# Reading an Antibody Interface on a Uma2 Family Endonuclease

## The surface and the starting antibody

The binder covers a patch where one helix, rich in positive charge, lies beside several strands and two loops, one of them carrying negative charge. Greasy side chains sit between these charged edges. The target is a Uma2 family endonuclease from Lachnospiraceae, and the binder is an antibody Fv with a heavy chain (H:) and a light chain (L:). The effects described here, structures and outcomes alike, are what a structure prediction model expects, and real binding may differ.

Target sequence: MGEGIYWQIVRRNIKGAPDFVLEVISPGTSKRDYVFKLQKYANAGVREYWIVAPYQKRVLVYFFESETEPAIYPIDADIPVHIMEGKLTIRMAYAAKWLE

Starting binder, heavy then light chain: VH: EVQLVESGGGLVQPGGSLRLSCAASGFDIDDLDMHWVRQAPGKGLEWVASIDPSDGYTSYADSVKGRFTISADTSKNTAYLQMNSLRAEDTAVYYCAREDDDGLLFLVYQAFAYWGQGTLVTVSS VL: DIQMTQSPSSLSASVGDRVTITCRASQSIFVFLAWYQQKPGKAPKLLIYSTSRLQSGVPSRFSGSRSGTDFTLTISSLQPEDFATYYCQQYQGSPFTFGQGTKVEIK

The predicted pose of the binder on its target:
């Protein structure tokens, strides 16, 4: 698994957009490109958006409905998917090994 | 401690040129975007130019495009603003500013957390 | 280009008053809005970033909020040191435009 959308769609909202998007980015992703994606997903009604940055060794988690800042995790953290209400936690330590 | 010190301002005639310097200390400028913001006497703040020193990407306000050039010399830890074809409306205090150092939010632009004290440029015939 | 329309241009208030300043973006900027304070003869000082996050060392009487493209800076109980000019700024991307400023004066 390299760059690209890794997981999406837990449930559909009224706009037809997925509730959850997880995206893996490359080291060459520019701020200009990323800011555009943030606005696109927020405007489309995505509720939770994860950015996995293997090169920078971080995961940024946006909660578009409630938070102005992303939650930031080490790349190897166990991270709960907030909209799954405790039913899903992604263990990034295992996932990060495959996202080089 | 982060410090930014501007220099190079002064009195110049219309059509003239000046180069402003922003000497940085307490951080390496190759890590963070640097900005120039100006303020005409009695007026508000106007963004002028930005540079990402790590890859050299630059951007400019329309009012200065083609006349001003931002650059950085990472070996001197200094950003520059070369101002050519100066006009009376370029009269202002010029500040350099650095975005906030939040290495955890590396994918987005940051607010301008650190500012120098400014250098005055007066363009008068 | 994203225009930032700030209001009011000036206001008079007394120590202890609740002060509200607004800033409207001409298009979506998500949460990428900052508030700055500037006193005469000094450089601007960052107060709030990401709409509502207080910069280190900024008193908790300052707060920020958003409704769509409308942004608000609130000072819950104005102090003598808060008389200054306040600017909003979008930093989603260049051009990194500022609002026109709001001068807060002692009544």
């Amino acid at each position: 698994m390299g760059e690209g959308i890794y997981w999406q769609i837990v449930r559909r909202n009224i706009k037809g957009a997925p509730d959850f998007v997880l995206e893996v980015i490359s080291p060459g992703t520019s701020k200009r490109d990323y800011v555009f994606k943030l606005q696109k997903y927020a405007n489309a009604g995505v509720r939770e958006y994860w950015i996995v940055a293997p090169y920078q060794k971080r995961v940024l988690v946006y909660f578009f409905e409630s938070e102005t800042e992303p939650a930031i995790y080490p790349i190897d953290a166990d991270i709960p998917v907030h909209i799954m209400e405790g039913k899903l936690t992604i263990r990034m330590a295992y996932a990060a090994k495959w996202l080089e | 401690e982060v410090q930014l010190v501007e220099s190079g301002g002064g009195l110049v005639q219309p059509g003239g040129s000046l180069r402003l310097s922003c000497a940085a200390s307490g951080f390496d400028i190759d890590d963070l975007d640097m900005h120039w913001v100006r303020q005409a006497p009695g007026k508000g703040l106007e963004w002028v130019a930005s540079i990402d020193p790590s890859d050299g990407y630059t951007s400019y306000a329309d009012s200065v495009k083609g006349r001003f050039t931002i650059s950085a010399d990472t070996s001197k830890n200094t950003a520059y603003l070369q101002m050519n074809s100066l006009r009376a409306e370029d009269t202002a205090v010029y500040y350099c500013a650095r975005e906030d150092d939040d290495g955890l939010l590396f994918l987005v632009y940051q607010a301008f957390a650190y500012w120098g004290q400014g250098t005055l440029v007066t363009v008068s015939s | 280009d994203i225009q930032m329309t700030q209001s009011p241009s000036s206001l008079s208030a007394s120590v202890g008053d609740r002060v509200t300043i607004t800033c409207r973006a001409s298009q979506s900027i998500f949460v990428f809005l900052a508030w700055y304070q500037q006193k005469p003869g000094k450089a601007p000082k960052l107060l709030i970033y990401s709409t509502s996050r207080l910069q280190s060392g900024v008193p908790s009487r300052f707060s920020g909020s958003r409704s769509g493209t409308d942004f608000t800076l609130t000072i819950s109980s104005l102090q003598p040191e808060d008389f200054a000019t306040y600017y909003c700024q979008q930093y989603q991307g260049s051009p990194f435009t500022f609002g026109q400023g709001t001068k807060v004066e002692i009544k």

Residues are counted sequentially along each chain, not by an antibody scheme. Binder residues carry H: or L:, and target residues carry no prefix.

In the starting model, H:Asp33 and H:Glu99 form salt bridges with the target's Lys31. The CDR-H3 residues H:Leu104 to H:Val108 cover greasy ground that includes Ile25, Val35, Ala53, Leu60 and Ile72. The light chain sets L:Phe30 against Ala42, Tyr62 and Phe64, while L:Ser50 and L:Arg53 meet Glu69.

Each trial alters the best design so far, called the template. A change is kept only if it beats that template.

## H:Tyr109 to Arg

What happens when H:Tyr109, a CDR-H3 residue lying against the target's Lys31, becomes Arg?

The variant scores below the template, which stays as it is. Arg109 has no reliably modelled position, and the contact with Lys31 is lost. Both side chains are positively charged, so repulsion is a likely reason.

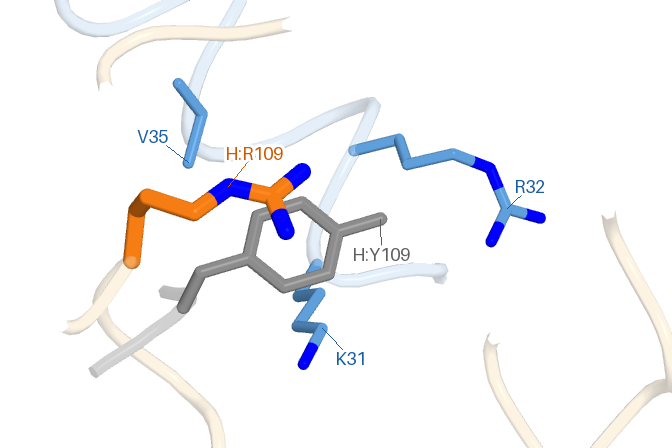
Close-up of H:Tyr109 to Arg, with the old side chain in gray, the new one in orange and the target's Lys31, Arg32 and Val35 in blue. Throughout, dashed lines are the polar contacts of just the one model drawn; the description keeps to bonds found in a majority of the models.

## L:Phe30 to Ser

L:Phe30, in CDR-L1, rests on the target's Ala42, Tyr62 and Phe64. Can Ser do its job?

The change is expected to reduce affinity, and the template is retained. The model cannot settle Ser30 against the target, and all three contacts go. Ser is small and polar, so it probably cannot replace the greasy surface of an aromatic ring.

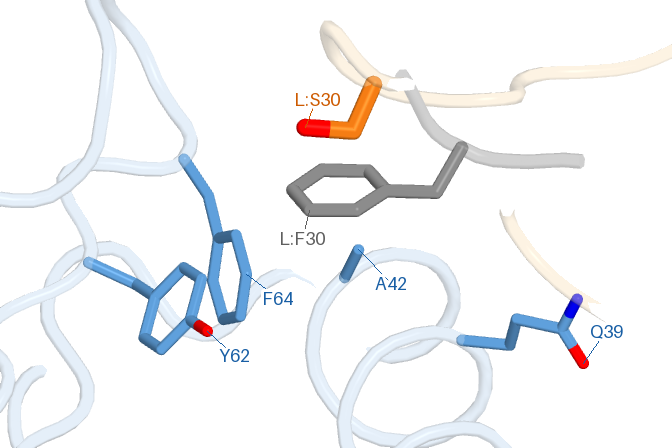
Close-up of L:Phe30 to Ser, with the target's Gln39, Ala42, Tyr62 and Phe64.

## H:Tyr109 to Phe

Here H:Tyr109 keeps its ring but loses its hydroxyl. Is the ring enough to hold its place against the target's Lys31?

In silico, Phe underperforms, and the template is unchanged. Phe109 is not placed with confidence. As the hydroxyl is the only thing removed, its polarity seems to matter, though the contacts do not show how. Charge repulsion therefore cannot be the whole story at this position.

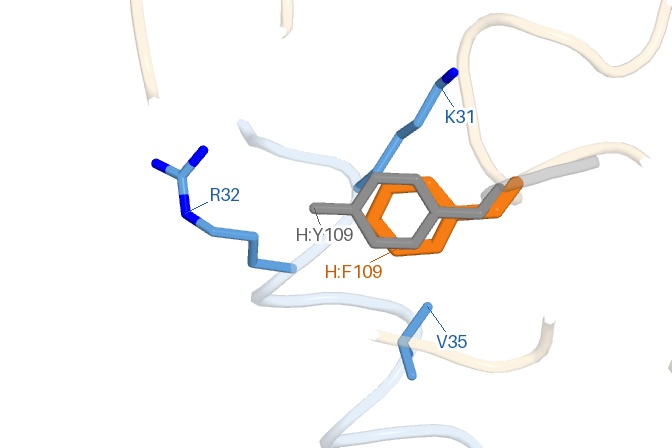
Close-up of H:Tyr109 to Phe, with the target's Lys31, Arg32 and Val35.

## L:Tyr49 to Phe

L:Tyr49 is a framework residue that only grazes the target's Glu69. Does removing its hydroxyl matter?

The two designs score about level, so the template stands. Phe49 grazes Glu69 just as Tyr did, and elsewhere H:Leu107 picks up a contact with Leu60. With so little contact at stake, a neutral result is unsurprising.

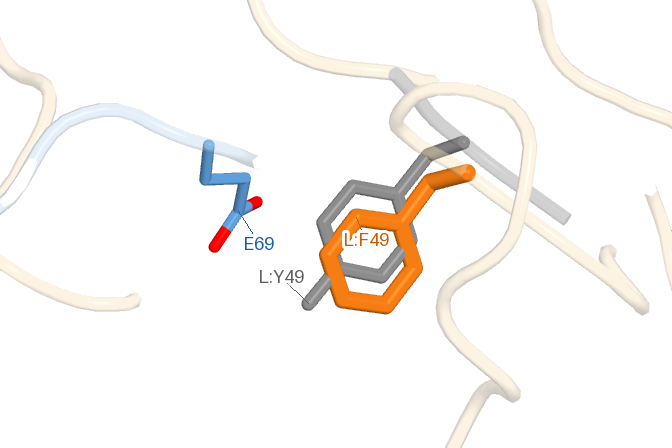
Close-up of L:Tyr49 to Phe, with the target's Glu69.

## L:Arg53 to Thr

L:Arg53, in CDR-L2, lies along the target's Glu69. What if it becomes the shorter, uncharged Thr?

The modelled interface deteriorates, and the template holds. Thr53 has no dependable position, and the contact with Glu69 disappears. The likely reason is the loss of a long, positively charged side chain beside a negatively charged one.

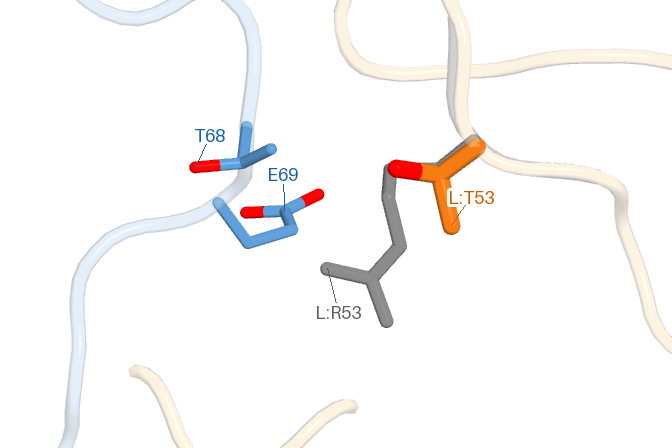
Close-up of L:Arg53 to Thr, with the target's Thr68 and Glu69.

## H:Leu105 to Tyr

In CDR-H3, H:Leu105 sits against the target's Pro70 and Ile72. Would a larger, more polar Tyr serve there?

Predicted affinity is roughly unchanged, and the template remains. The contacts with Pro70 and Ile72 give way to a hydrogen bond from the backbone of Tyr105 to Lys31, not from its side chain. L:Phe30 also gains Phe63. These gains may offset the losses.

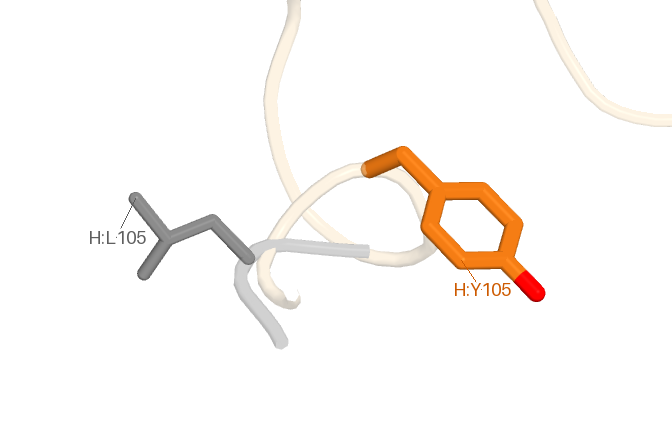
Close-up of H:Leu105 to Tyr, the old binder laid onto the new pose, with no target residue close enough to be drawn.

## H:Gly103 to Arg

H:Gly103, in CDR-H3, has no side chain to offer and no steady contact with the target. What could Arg add?

This variant outperforms the template in silico and becomes the new template. Arg103 forms a salt bridge with the target's Glu69, and this pairing of opposite charges is the likely reason. Around it, H:Leu107 gains Ser30, L:Phe30 gains Phe63 and L:Val31 gains Glu67, while H:Leu104 loses Ile72 and L:Gln92 loses Val35.

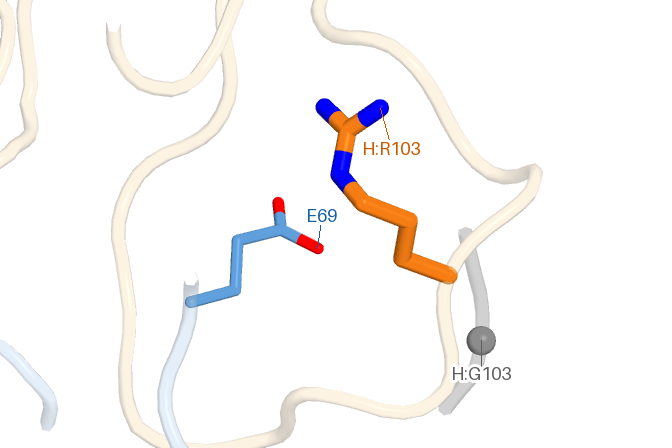
Close-up of H:Gly103 to Arg, the old binder laid onto the new pose, with the target's Glu69.

## H:Asp55 to Asn with H:Leu107 to Ile

On the current template, H:Asp55 in CDR-H2 forms a salt bridge with the target's Arg32, and H:Leu107 in CDR-H3 lies on Ser30 and Tyr34. What follows when Asp55 becomes Asn and Leu107 becomes Ile together?

The pair scores below the template, which is kept. Neither new side chain is placed with confidence. Asn lacks the charge that would attract Arg32, a plausible cause, but the trial cannot say how much each change contributes.

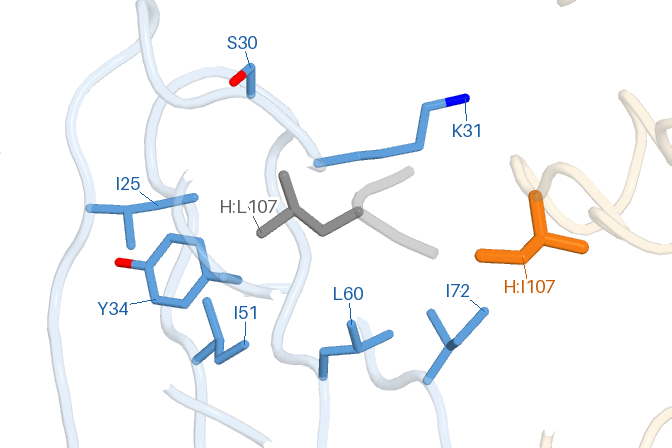
Close-up of H:Leu107 to Ile, the variant laid onto the template's pose, with the target's Ile25, Ser30, Lys31, Tyr34, Ile51, Leu60 and Ile72.

## H:Asp28 to Thr

H:Asp28, in CDR-H1, makes no steady contact with the target. Does swapping its charge for a Thr hydroxyl alter anything?

The model sees no real difference, and the template carries on. Thr28 makes no steady contact either, so the position probably lies outside the working interface.

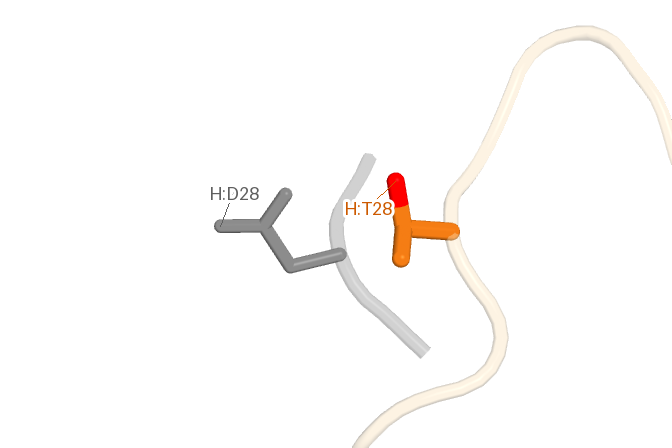
Close-up of H:Asp28 to Thr, with no target residue close enough to be drawn.

## L:Tyr49 to Phe, on the Arg103 template

L:Tyr49 still only skims the target's Glu69, but H:Arg103 now pairs with that same residue. Does Phe49 fare differently in this setting?

It ranks level with the template, which is not replaced. Phe49 skims Glu69 as before. In both settings the hydroxyl appears dispensable, in keeping with so slight a contact.

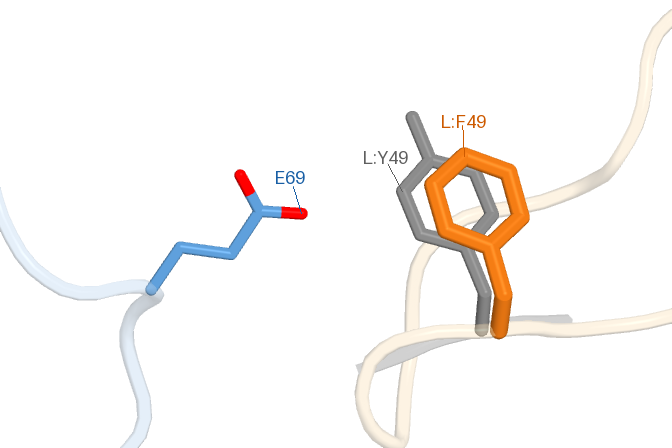
Close-up of L:Tyr49 to Phe, with the target's Glu69.

## H:Arg103 to Leu with L:Ser52 to Asn

H:Arg103 holds its salt bridge with the target's Glu69, while L:Ser52 in CDR-L2 touches nothing steadily. What if they become Leu and Asn?

The modelled interface deteriorates greatly, and the template survives. Neither Leu103 nor Asn52 has a confident position. Leu cannot form a salt bridge, so its loss is a likely contributor, though the two changes are not separated.

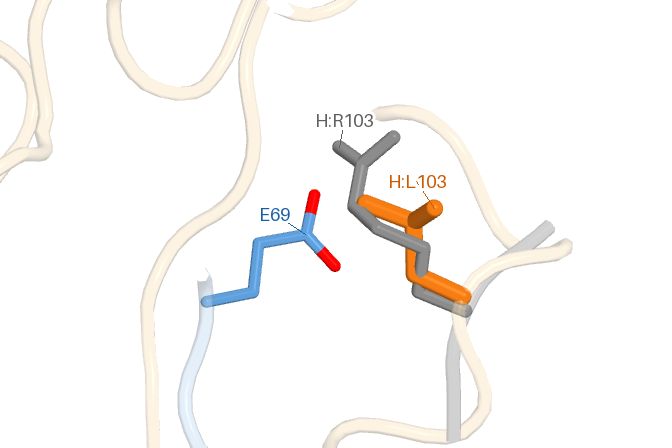
Close-up of H:Arg103 to Leu, with the target's Glu69.

## H:Asp55 to Thr with H:Arg103 to Tyr

This trial alters both ends of a charge pattern: H:Asp55 pairs with the target's Arg32, and H:Arg103 with Glu69. Can the uncharged Thr and Tyr stand in?

Together they are expected to reduce affinity by a large margin, so the template is not displaced. Neither replacement settles into a confident position. Losing two pairs of opposite charges is the probable reason, but the share of each is unknown.

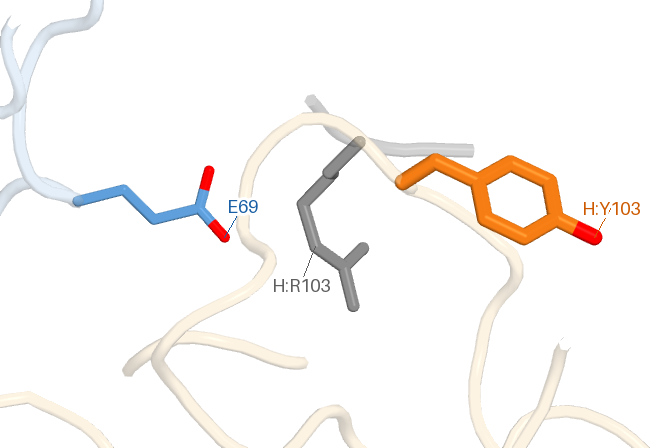
Close-up of H:Arg103 to Tyr, the variant laid onto the template's pose, with the target's Glu69.

## L:Val31 to Phe

L:Val31, in CDR-L1, lies against the target's Glu67. What does a large aromatic ring do in its place?

The variant scores far above the template and replaces it. Phe31 reaches Tyr62, Thr68, Glu69 and Pro70, probably because its ring offers more surface than Val. Nearby, L:Ser28 gains a hydrogen bond to Glu67, and L:Phe30 trades Tyr62 and Phe63 for Leu38 and Ala42. H:Leu107 loses Ser30.

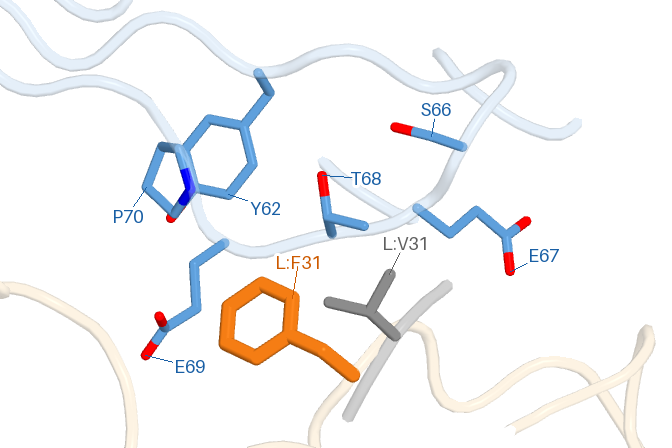
Close-up of L:Val31 to Phe, with the target's Tyr62, Ser66, Glu67, Thr68, Glu69 and Pro70.

## H:Leu107 to Thr with L:Gln92 to Leu

H:Leu107 rests on the target's Ile25 and Tyr34, and L:Gln92 in CDR-L3 hydrogen-bonds to Gln39. What if the first becomes polar Thr and the second greasy Leu?

The double change is expected to enhance affinity, and it becomes the template. Thr107 keeps Tyr34 but gives up Ile25. Leu92 loses the hydrogen bond, yet lies against both Val35 and Gln39. Greasy contact with Val35 may help, though the trial does not show which change matters.

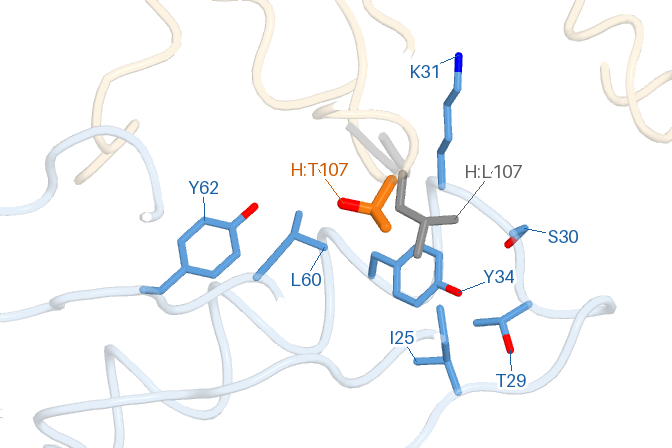
Close-up of H:Leu107 to Thr, with the target's Ile25, Thr29, Ser30, Lys31, Tyr34, Leu60 and Tyr62.

## L:Phe30 to His

L:Phe30 now touches the target's Leu38, Gln39, Ala42, Phe64 and Glu67. Could His, also aromatic but more polar, hold that ground?

It underperforms the template, which is retained. His30 keeps Leu38 and Phe64 and gains a hydrogen bond to Gln39, but loses Ala42 and Glu67. The new bond does not seem to repay the lost greasy contact.

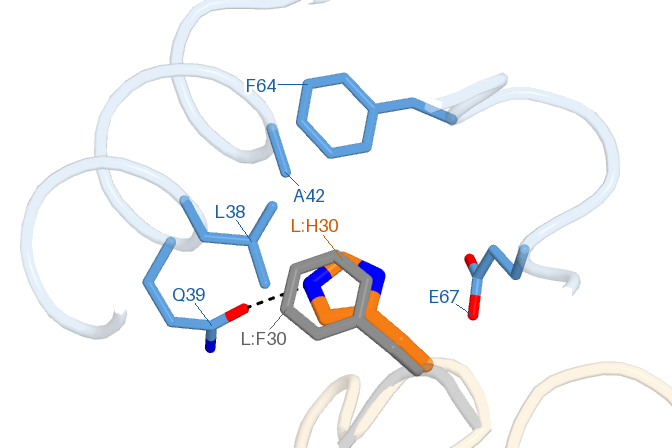
Close-up of L:Phe30 to His, with the target's Leu38, Gln39, Ala42, Phe64 and Glu67.

## H:Asp33 to Pro with H:Val108 to Thr

H:Asp33 forms a salt bridge with the target's Lys31, and H:Val108 lightly touches Lys31, Leu38 and Tyr62. How does the model judge Pro33 and Thr108 together?

It rates the pair about equal to the template, so nothing is carried forward. Pro33 only brushes Lys31, Thr108 touches what Val did, and H:Tyr109 loses Val35. The contacts alone do not explain why losing a salt bridge costs so little. H:Glu99 also pairs with Lys31, which may soften the loss.

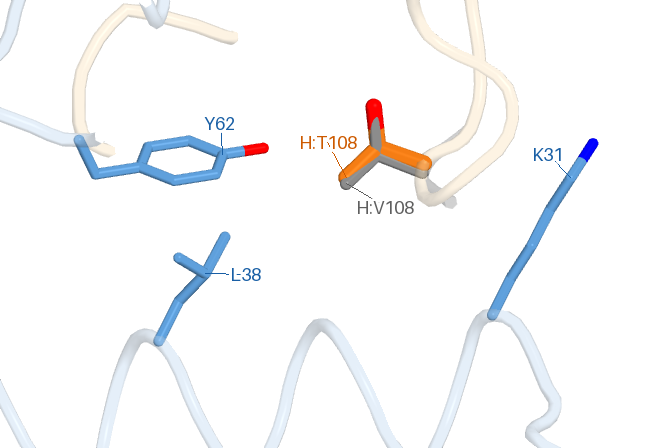
Close-up of H:Val108 to Thr, with the target's Lys31, Leu38 and Tyr62.

## The best design

The overall best is the template with H:Arg103, L:Phe31, H:Thr107 and L:Leu92. It scores far above the starting design.

Final binder, heavy then light chain: VH: EVQLVESGGGLVQPGGSLRLSCAASGFDIDDLDMHWVRQAPGKGLEWVASIDPSDGYTSYADSVKGRFTISADTSKNTAYLQMNSLRAEDTAVYYCAREDDDRLLFTVYQAFAYWGQGTLVTVSS VL: DIQMTQSPSSLSASVGDRVTITCRASQSIFFFLAWYQQKPGKAPKLLIYSTSRLQSGVPSRFSGSRSGTDFTLTISSLQPEDFATYYCQQYLGSPFTFGQGTKVEIK

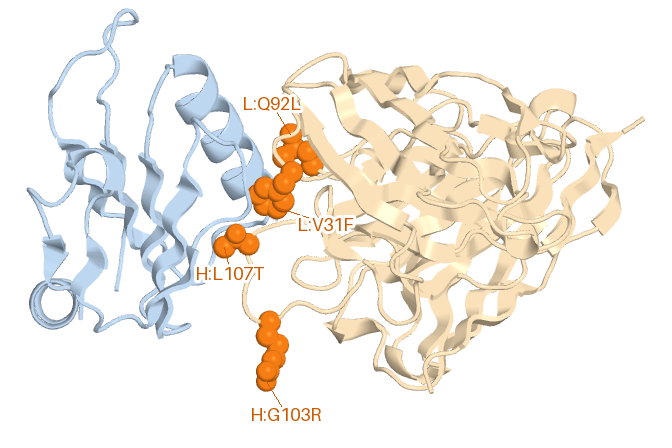
The whole final complex, with the target in pale blue, the binder in pale orange and the side chains that differ from the start as orange spheres.

## What this target wants from a binder

The predictions favor matching charge at both edges of the patch. Near Glu69 they favor a long, positive side chain at L:53 and H:103. Arg53 outranks Thr, and Arg103 outranks Gly; Leu and Tyr at 103 also fall short, though each was tried with a second change. Near Arg32, an acid at H:55 looks useful, but its two replacements never came alone. Near Lys31, H:Glu99 forms a salt bridge but is untested, and H:Asp33 may be replaceable.

Between the edges, the predictions favor aromatic rings in CDR-L1. Phe at L:30 beats both Ser and His, and Phe at L:31 beats Val by a wide margin. H:109 favors Tyr specifically, since neither Arg nor Phe matches it. Thr at H:107 and Leu at L:92 are favored as a pair, with credit undivided.

H:28, L:49 and H:105 tolerate the changes tried. What the predictions advise against is a small or more polar side chain at L:30, a positive charge at H:109, and an uncharged residue where Arg meets Glu69.